Target, a 4Fe-4S protein from Desulfovibrionaceae: MGNESERTALRPVVHIDPARCLGCGQCLTSCPQRALTIRRGLAALADESWCDGLGRCLGHCSADALSLRTRPAAPFVPATGGRQ

Starting nanobody: QVQLVESGGGSVQAGGSLRLSCAASGSTSYILLMGWFRQAPGKEREGVAALIKYSGSKYYADSVKGRFTVSLDNAKNTVYLQMNSLKPEDTALYYCAASEYVYSSKLDSSRYDYWGQGTQVTVSA

Folding the sequences together gives this model.
């Protein structure tokens, strides 16, 4: 997005290691922002802007597939804040 | 790269206090987790306290809860460990460590990429 559209900023976002993920879905309900979904049998971000970077999901993965990592990402949009 | 420099170690009588500092410099914008570890002679290195920079969340080993407080000065990229009610068993070499990643365990030394040289804390009876 180098044009007139939205910019990114460095912030924490959840990362899902596909080599470790078992696709069990335990992490989905642990996220108050509902940022996680199952895609092709694995946990994935539904939208990076939905992840608040607080890591509430981290303790709910027995496969240790989840971590927080700082990276360029779209600004956070809360569940109550008109997601589109 | 990230450099970590600890300071504030020393000798103190049991019941006393010390404050350790760890100044981070270099390419620090990706650092998300900072922690304190310690290693006593003949023992394995153990996690003491950790702090997530983004959220300010703090984590402590059970052996130090209520006595030690970790804190961060964002402007100086400096993390502190306030150690109160010190005991002889707190005697150890204390290390500052940092990571660009946060996993479920915040006190697991294998998850930290950057390490300081350590500062000695000695608590006499």
């Amino acid at each position: 997005m180098g044009n007139e559209s939205e910019r990114t900023a460095l912030r924490p976002v959840v990362h899902i290691d596909p080599a470790r993920c078992l696709g069990c879905g335990q992490c989905l309900t642990s996220c108050p922002q509902r940022a996680l979904t199952i895609r092709r049998g694995l946990a994935a971000l539904a939208d990076e802007s939905w992840c608040d970077g607080l890591g509430r999901c981290l303790g709910h993965c027995s496969a240790d597939a989840l971590s927080l990592r700082t990276r360029p990402a779209a600004p956070f949009v809360p569940a109550t804040g008109g997601r589109q | 790269q990230v450099q970590l420099v600890e300071s504030g170690g020393g000798s103190v009588q049991a019941g006393g206090s010390l404050r350790l500092s760890c100044a981070a410099s270099g390419s620090t914008s990706y650092i998300l987790l900072m922690g304190w570890f310690r290693q006593a002679p003949g023992k394995e290195r153990e996690g003491v306290a950790a702090l997530i920079k983004y959220s300010g969340s703090k984590y402590y080993a059970d052996s130090v809860k209520g006595r030690f407080t970790v804190s961060l000065d964002n402007a100086k990229n400096t993390v502190y460990l306030q150690m109160n009610s010190l005991k002889p068993e707190d005697t150890a070499l204390y290390y500052c460590a940092a990571s660009e990643y946060v996993y479920s365990s915040k006190l697991d030394s294998s998850r930290y990429d950057y390490w300081g040289q350590g500062t000695q804390v000695t608590v006499s009876a």

The site combines the target's strand residues L10, P12 and L66 to T70 with nearby loops carrying R20, G53, L54, L58, G59, C61 and D64. At the outset, the nanobody's CDR1 and CDR2 cover the target's L10, P12, L68 and T70. In CDR3, V102 forms a backbone hydrogen bond with the target's L68, and R111 a salt bridge with its D64.

Numbering is sequential along each chain, with no antibody scheme, and substitutions are always in the nanobody. All structures and effects on binding are computed, reflecting how a model judges the interface, and none is measured.

## Trial 1: CDR3

Q: Y103 rests against the target's S67, while S104 grazes its L58, G59 and D64. What do Y103R and S104K do?

A: The pair ranks far better and becomes the current lead. K104 lies against the target's L58 and G59, which also brings to mind how greasy lysine's long stem is. The nanobody's Y54 and V102 gain contact with the target's G53 and L58, respectively. Fuller packing may outweigh R103's proximity to the target's like-charged R69, though this trial cannot divide the credit.

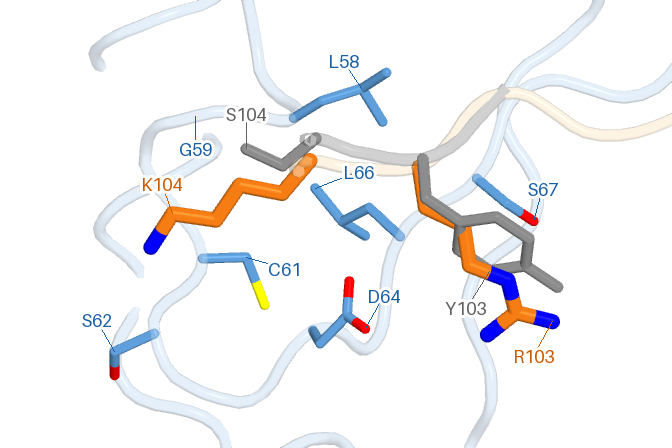
Y103R and S104K near the target's L58, G59, D64 and S67, with old side chains gray, new ones orange and target residues blue. These views use one predicted model apiece and draw its polar contacts as dashes; the text goes by what most predictions agree on, which may be fewer bonds.

## Trial 2: CDR2

Q: S55 only brushes the target's L54. How does S55G fare?

A: It ranks far worse. Glycine brushes the same residue, but the neighboring Y54 loses the target's G53 and L54. Serine may help hold the loop in a shape that positions Y54.

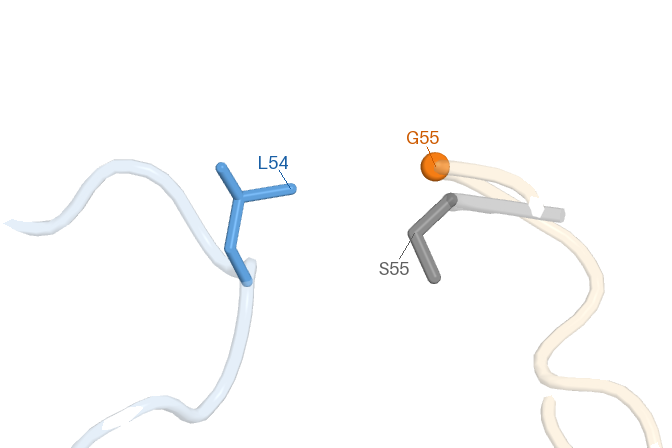
S55G beside the target's L54.

## Trial 3: CDR2 and CDR3

Q: S55 skims the target's L54, R103 sits near its R69, and K104 covers its L58 and G59. What follows from S55Y, R103K and K104I?

A: The result ranks far worse, despite new contacts. Y55 reaches the target's P12, G53 and L54, K103 forms a salt bridge with its D64 while nearing R20, and I104 retains L58 and G59. However, the nanobody's Y54 again loses G53 and L54, and V102 loses L58. Displacing these neighbors may cost more than the additions bring.

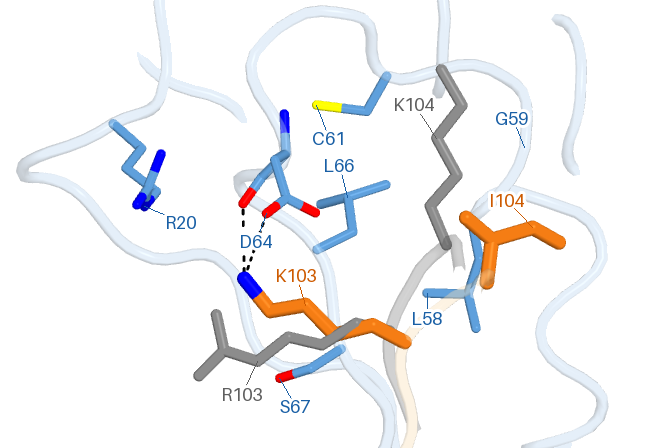
R103K and K104I near the target's R20, L58, G59 and D64.

## Trial 4: All three loops

Q: S29 grazes the target's L10 and T70, Y54 contacts its P12, G53 and L54, and R103 lies near its R69. What about S29Y, Y54E and R103K?

A: This variant ranks far worse, and the model cannot place it reliably. Putting a charge on a largely nonpolar patch at position 54 is one possible cause among the three changes.

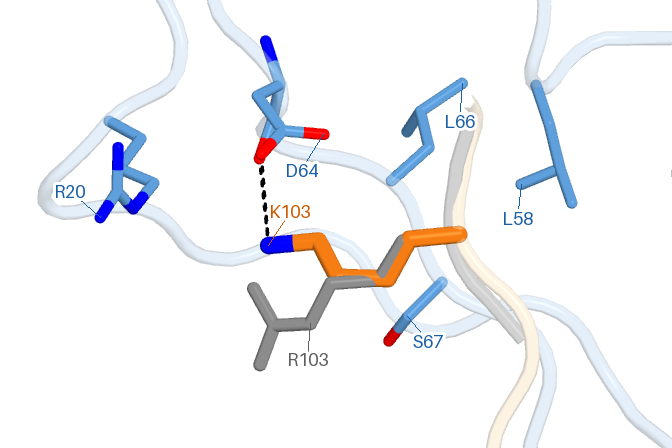
R103K near the target's R20, D64 and S67.

## Trial 5: CDR1

Q: L32 nestles against the target's P12, L68 and R69. What is the effect of L32K?

A: Lysine ranks far worse, with no dependable binding position. Leucine probably fits this hydrophobic spot closely, whereas lysine brings a different shape and a positive charge beside the target's R69.

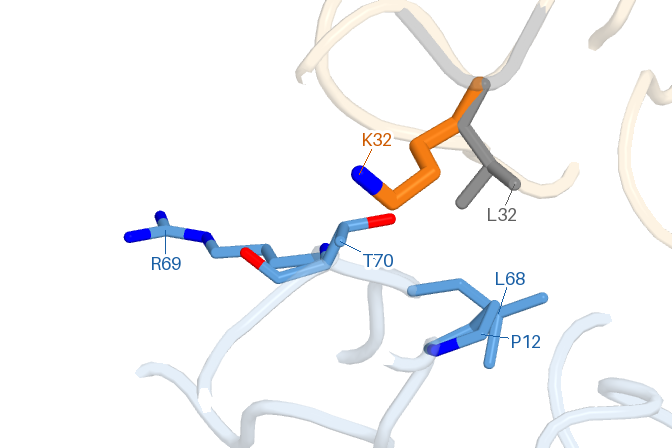
L32K laid onto the earlier design's pose, by the target's P12, L68 and R69.

## Trial 6: CDR3

Q: E100 lightly touches the target's L68 to T70, Y101 leans on its R69, and R103 is near that same arginine. How do E100D, Y101N and R103H compare?

A: Together they rank far worse. D100 and N101 keep similar contacts, H103 meets the target's S67, and the nanobody's Y54 loses the target's G53. These modest shifts do not explain so large a drop.

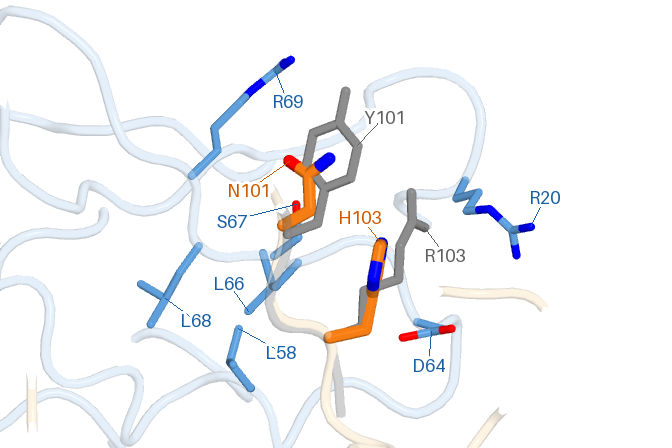
R103H and Y101N near the target's D64, S67 and R69.

## Trial 7: CDR2

Q: Y54 spreads over the target's P12, G53 and L54. What happens with Y54I?

A: The design ranks far worse. Isoleucine manages only a slight touch on the target's G53. Hydrophobicity alone seems insufficient here, and a flat ring probably fits against proline better than a branched chain does.

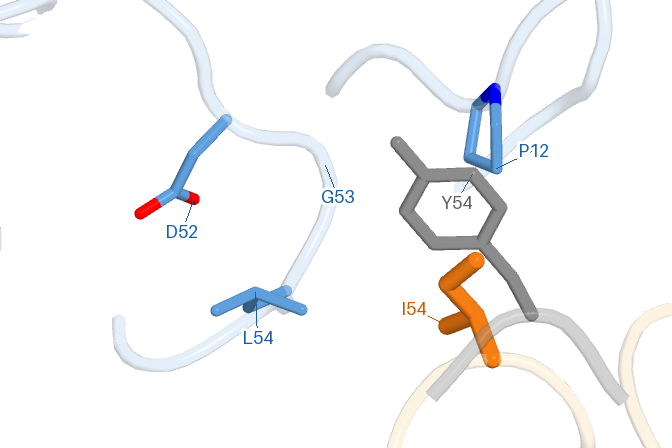
Y54I beside the target's P12, G53 and L54.

## Trial 8: CDR1 and CDR2

Q: Y30 covers the target's L10 and T70, and S55 grazes its L54. Where do Y30L and S55F land?

A: They rank far worse. L30 keeps only the target's T70. F55 takes up its P12, G53 and L54, while the nanobody's Y54 loses the latter two and V102 loses L58. As in trial 3, a ring at 55 seems to compete with its neighbor, though Y30L may also contribute.

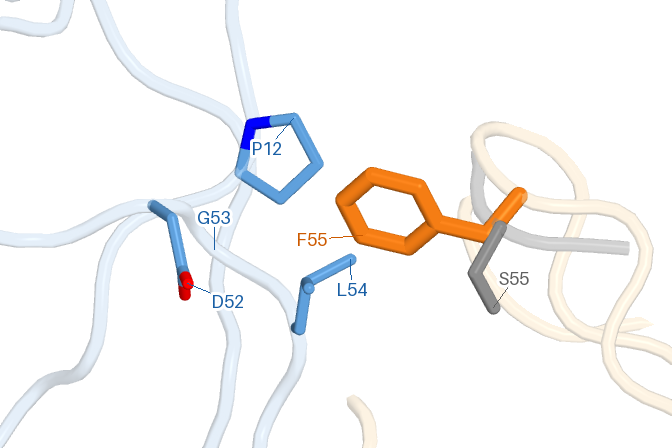
S55F by the target's P12, G53 and L54.

## Trial 9: CDR3

Q: K106 makes only glancing contact with the target's L58. What does K106Q change?

A: Glutamine ranks better, and this becomes the current lead. Its own contact remains marginal, but K104 now reaches the target's D64, and R111 no longer sits close to the target's R20. Removing a positive charge may let this strongly cationic loop settle more comfortably.

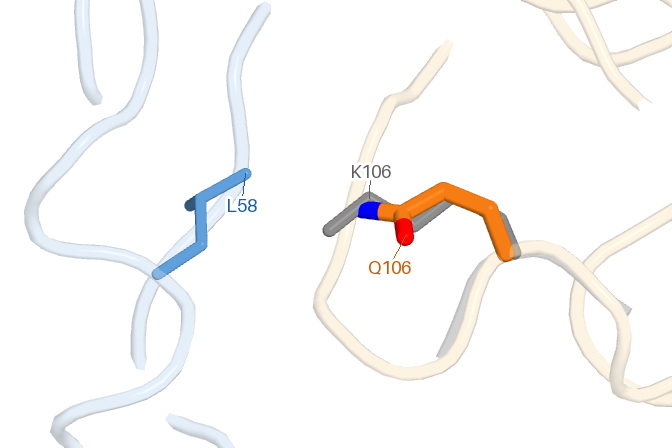
K106Q beside the target's L58.

## Trial 10: CDR1 and CDR3

Q: L32 sits against the target's P12, L68 and R69, and Y101 against its R69. How are L32F and Y101F received?

A: The combination ranks far worse and leaves the docking uncertain. Phenylalanine may be too bulky at 32, but the loss of the hydroxyl at 101 cannot be excluded.

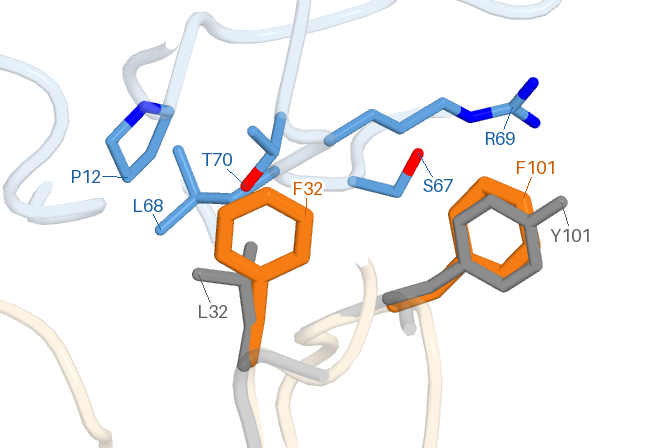
L32F and Y101F laid onto the earlier design's pose, near the target's P12, L68 and R69.

## Trial 11: CDR2 and CDR3

Q: Y54 covers the target's P12, G53 and L54, V102 meets its L58 and L68, and R103 now touches its S67. What comes of Y54N, V102W and R103T?

A: With all three, the nanobody ranks far worse and has no trustworthy placement. Tryptophan could crowd the backbone pairing with the target's L68, although losing the ring at 54 or the arginine might equally be responsible.

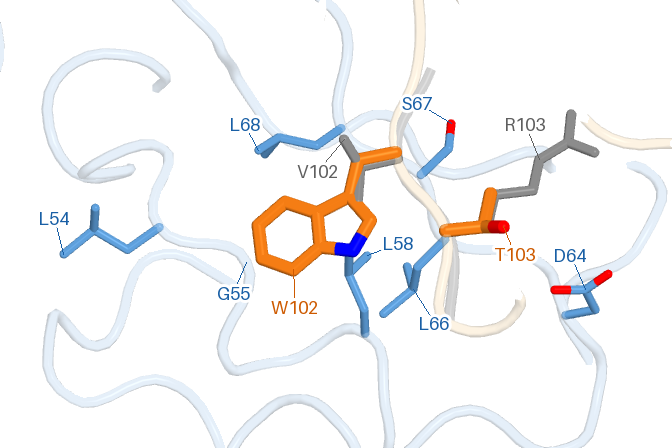
V102W and R103T near the target's L58, D64, S67 and L68.

## Trial 12: CDR3

Q: Y101 lies along the target's R69. What does Y101E do?

A: It ranks about the same, so the current lead stays. E101 forms a salt bridge with the target's R69 and a hydrogen bond with its S67, while L32 loses contact with R69. The polar gains may just offset that loss and the cost of stripping water from a charge.

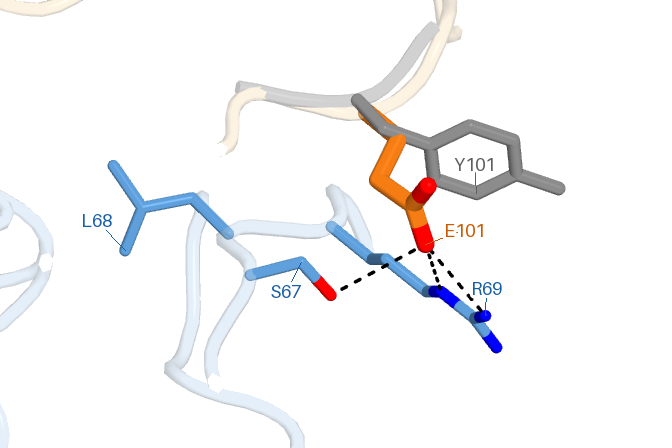
Y101E beside the target's S67 and R69.

## Trial 13: CDR2 and CDR3

Q: Y54 rests on the target's P12, G53 and L54, and R103 on its S67. How do Y54L and R103M turn out?

A: They rank far worse, and no convincing complex emerges. This agrees with trial 7's hint that position 54 prefers a ring, but the charge at 103 disappears too.

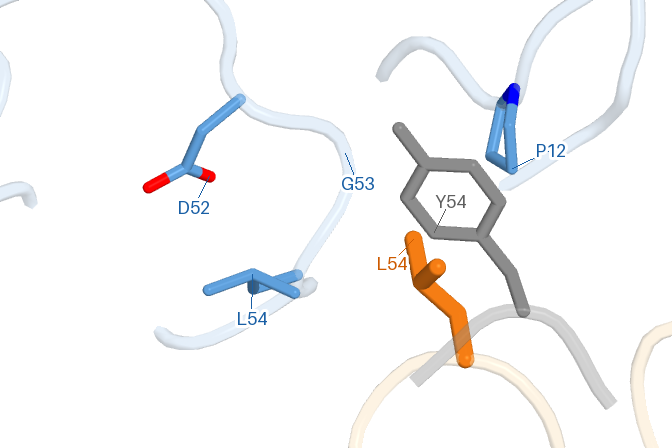
Y54L near the target's P12, G53 and L54.

## Trial 14: CDR3

Q: K104 contacts the target's L58, G59 and D64 and hydrogen-bonds to the backbone of its C61. What happens on reverting it with K104S?

A: The reversion ranks far worse. Serine merely grazes the target's L58 and D64, apparently too short to span this loop. As a lone change, it shows that lysine matters to the predicted interface.

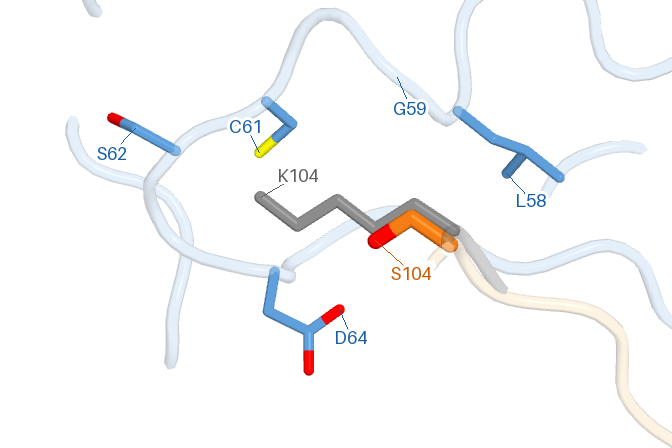
K104S by the target's L58, G59, C61 and D64.

## Trial 15: CDR1 and CDR3

Q: Y30 covers the target's L10 and T70, K104 spans its L58 to D64 loop, and Q106 skims its L58. What about Y30H, K104R and Q106K?

A: This set ranks far worse. H30 keeps both contacts, and R104 keeps all but the target's D64. K106 remains peripheral, while L32 loses the target's R69. Undoing trial 9 plausibly contributes, but no substitution is isolated.

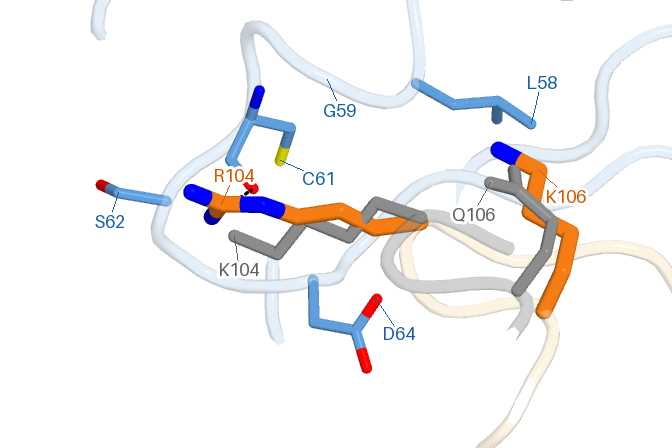
K104R and Q106K near the target's L58, G59, C61 and D64.

## Trial 16: CDR2 and CDR3

Q: Y54 contacts the target's P12, G53 and L54, S57 has no consistent partner, and Y101 meets the target's R69. How do Y54H, S57R and Y101E perform?

A: The trio ranks better and becomes the current lead. H54 keeps a ring on the target's P12 and hydrogen-bonds to the backbone of its G53. R57 brushes the target's L54, and E101 again engages S67 and R69. Since Y101E alone is neutral, the gain probably involves the CDR2 changes, separately or in combination with it.

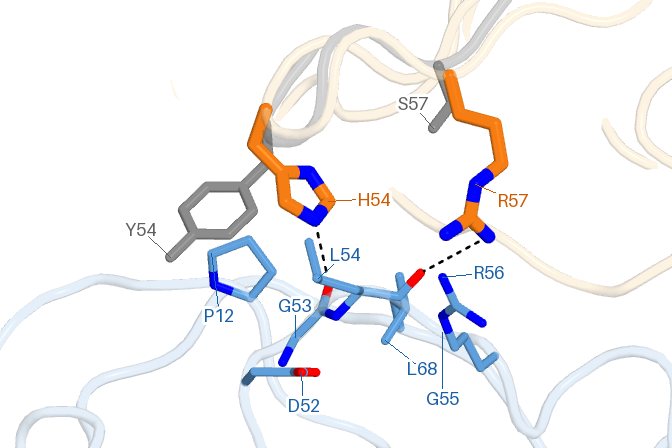
Y54H and S57R near the target's P12, G53 and L54.

## Trial 17: CDR2

Q: I52 has no regular contact with the target, and S55 grazes the target's L54. What results from I52L and S55G?

A: The pair ranks worse. L52 reaches the target's L68, and G55 still skims its L54. H54 gains packing but shifts its hydrogen bond from the target's G53 to D52, while K104 loses G59. Glycine may again be disturbing the loop.

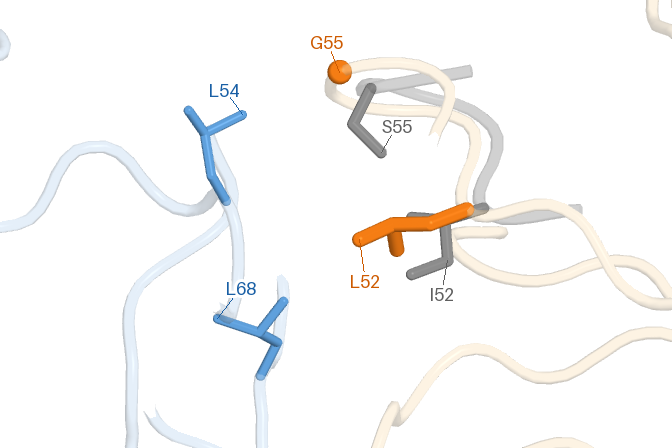
I52L and S55G beside the target's L54 and L68.

## Trial 18: CDR1

Q: S29 now makes no lasting contact, and Y30 covers the target's L10 and T70. What do S29E and Y30H do?

A: The variant ranks about level and is not carried forward. E29 finds no partner, H30 retains only the target's T70, and K104 loses its G59. This edge of the interface appears to have some tolerance.

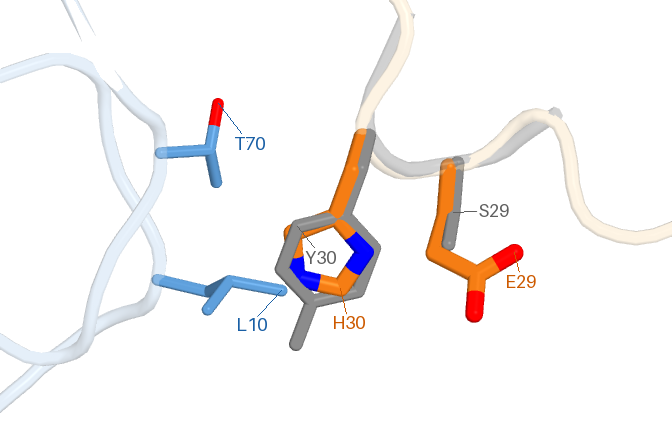
Y30H and S29E near the target's L10 and T70.

## What the predictions favor

The best design comes from trial 16 and carries Y54H, S57R, Y101E, Y103R, S104K and K106Q. It ranks far better than the start, with a confidently predicted interface.

Final sequence: QVQLVESGGGSVQAGGSLRLSCAASGSTSYILLMGWFRQAPGKEREGVAALIKHSGRKYYADSVKGRFTVSLDNAKNTVYLQMNSLKPEDTALYYCAASEEVRKSQLDSSRYDYWGQGTQVTVSA

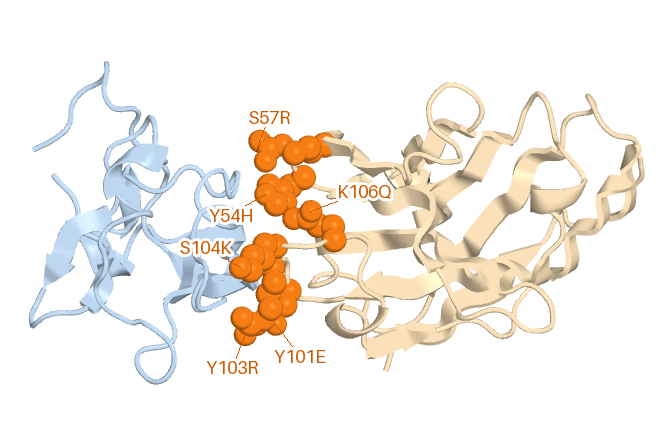
The final complex, with the target pale blue, the nanobody pale orange and side chains that differ from the start as orange spheres.

The predictions favor a hydrophobic center, with the nanobody's L32 and V102 around the target's P12, L58 and L68, and V102 pairing with the L68 backbone. Position 54 suits a ring, tyrosine or histidine, against the target's P12, with serine next door at 55. A ring at 30 covers the edge near the target's T70.

In CDR3, lysine at 104 reaches across the target's L58 to D64 loop, and neutral glutamine is preferred to lysine at 106. R103 and R111 form salt bridges with the target's D64, although R103 is never tested alone. Position 101 accepts tyrosine or glutamate against the target's R69.

The clearest things to avoid are lysine at 32, isoleucine at 54, glycine at 55 and serine at 104. Bulky rings at 32, 55 or 102 are also suspect, though they appear only alongside other substitutions.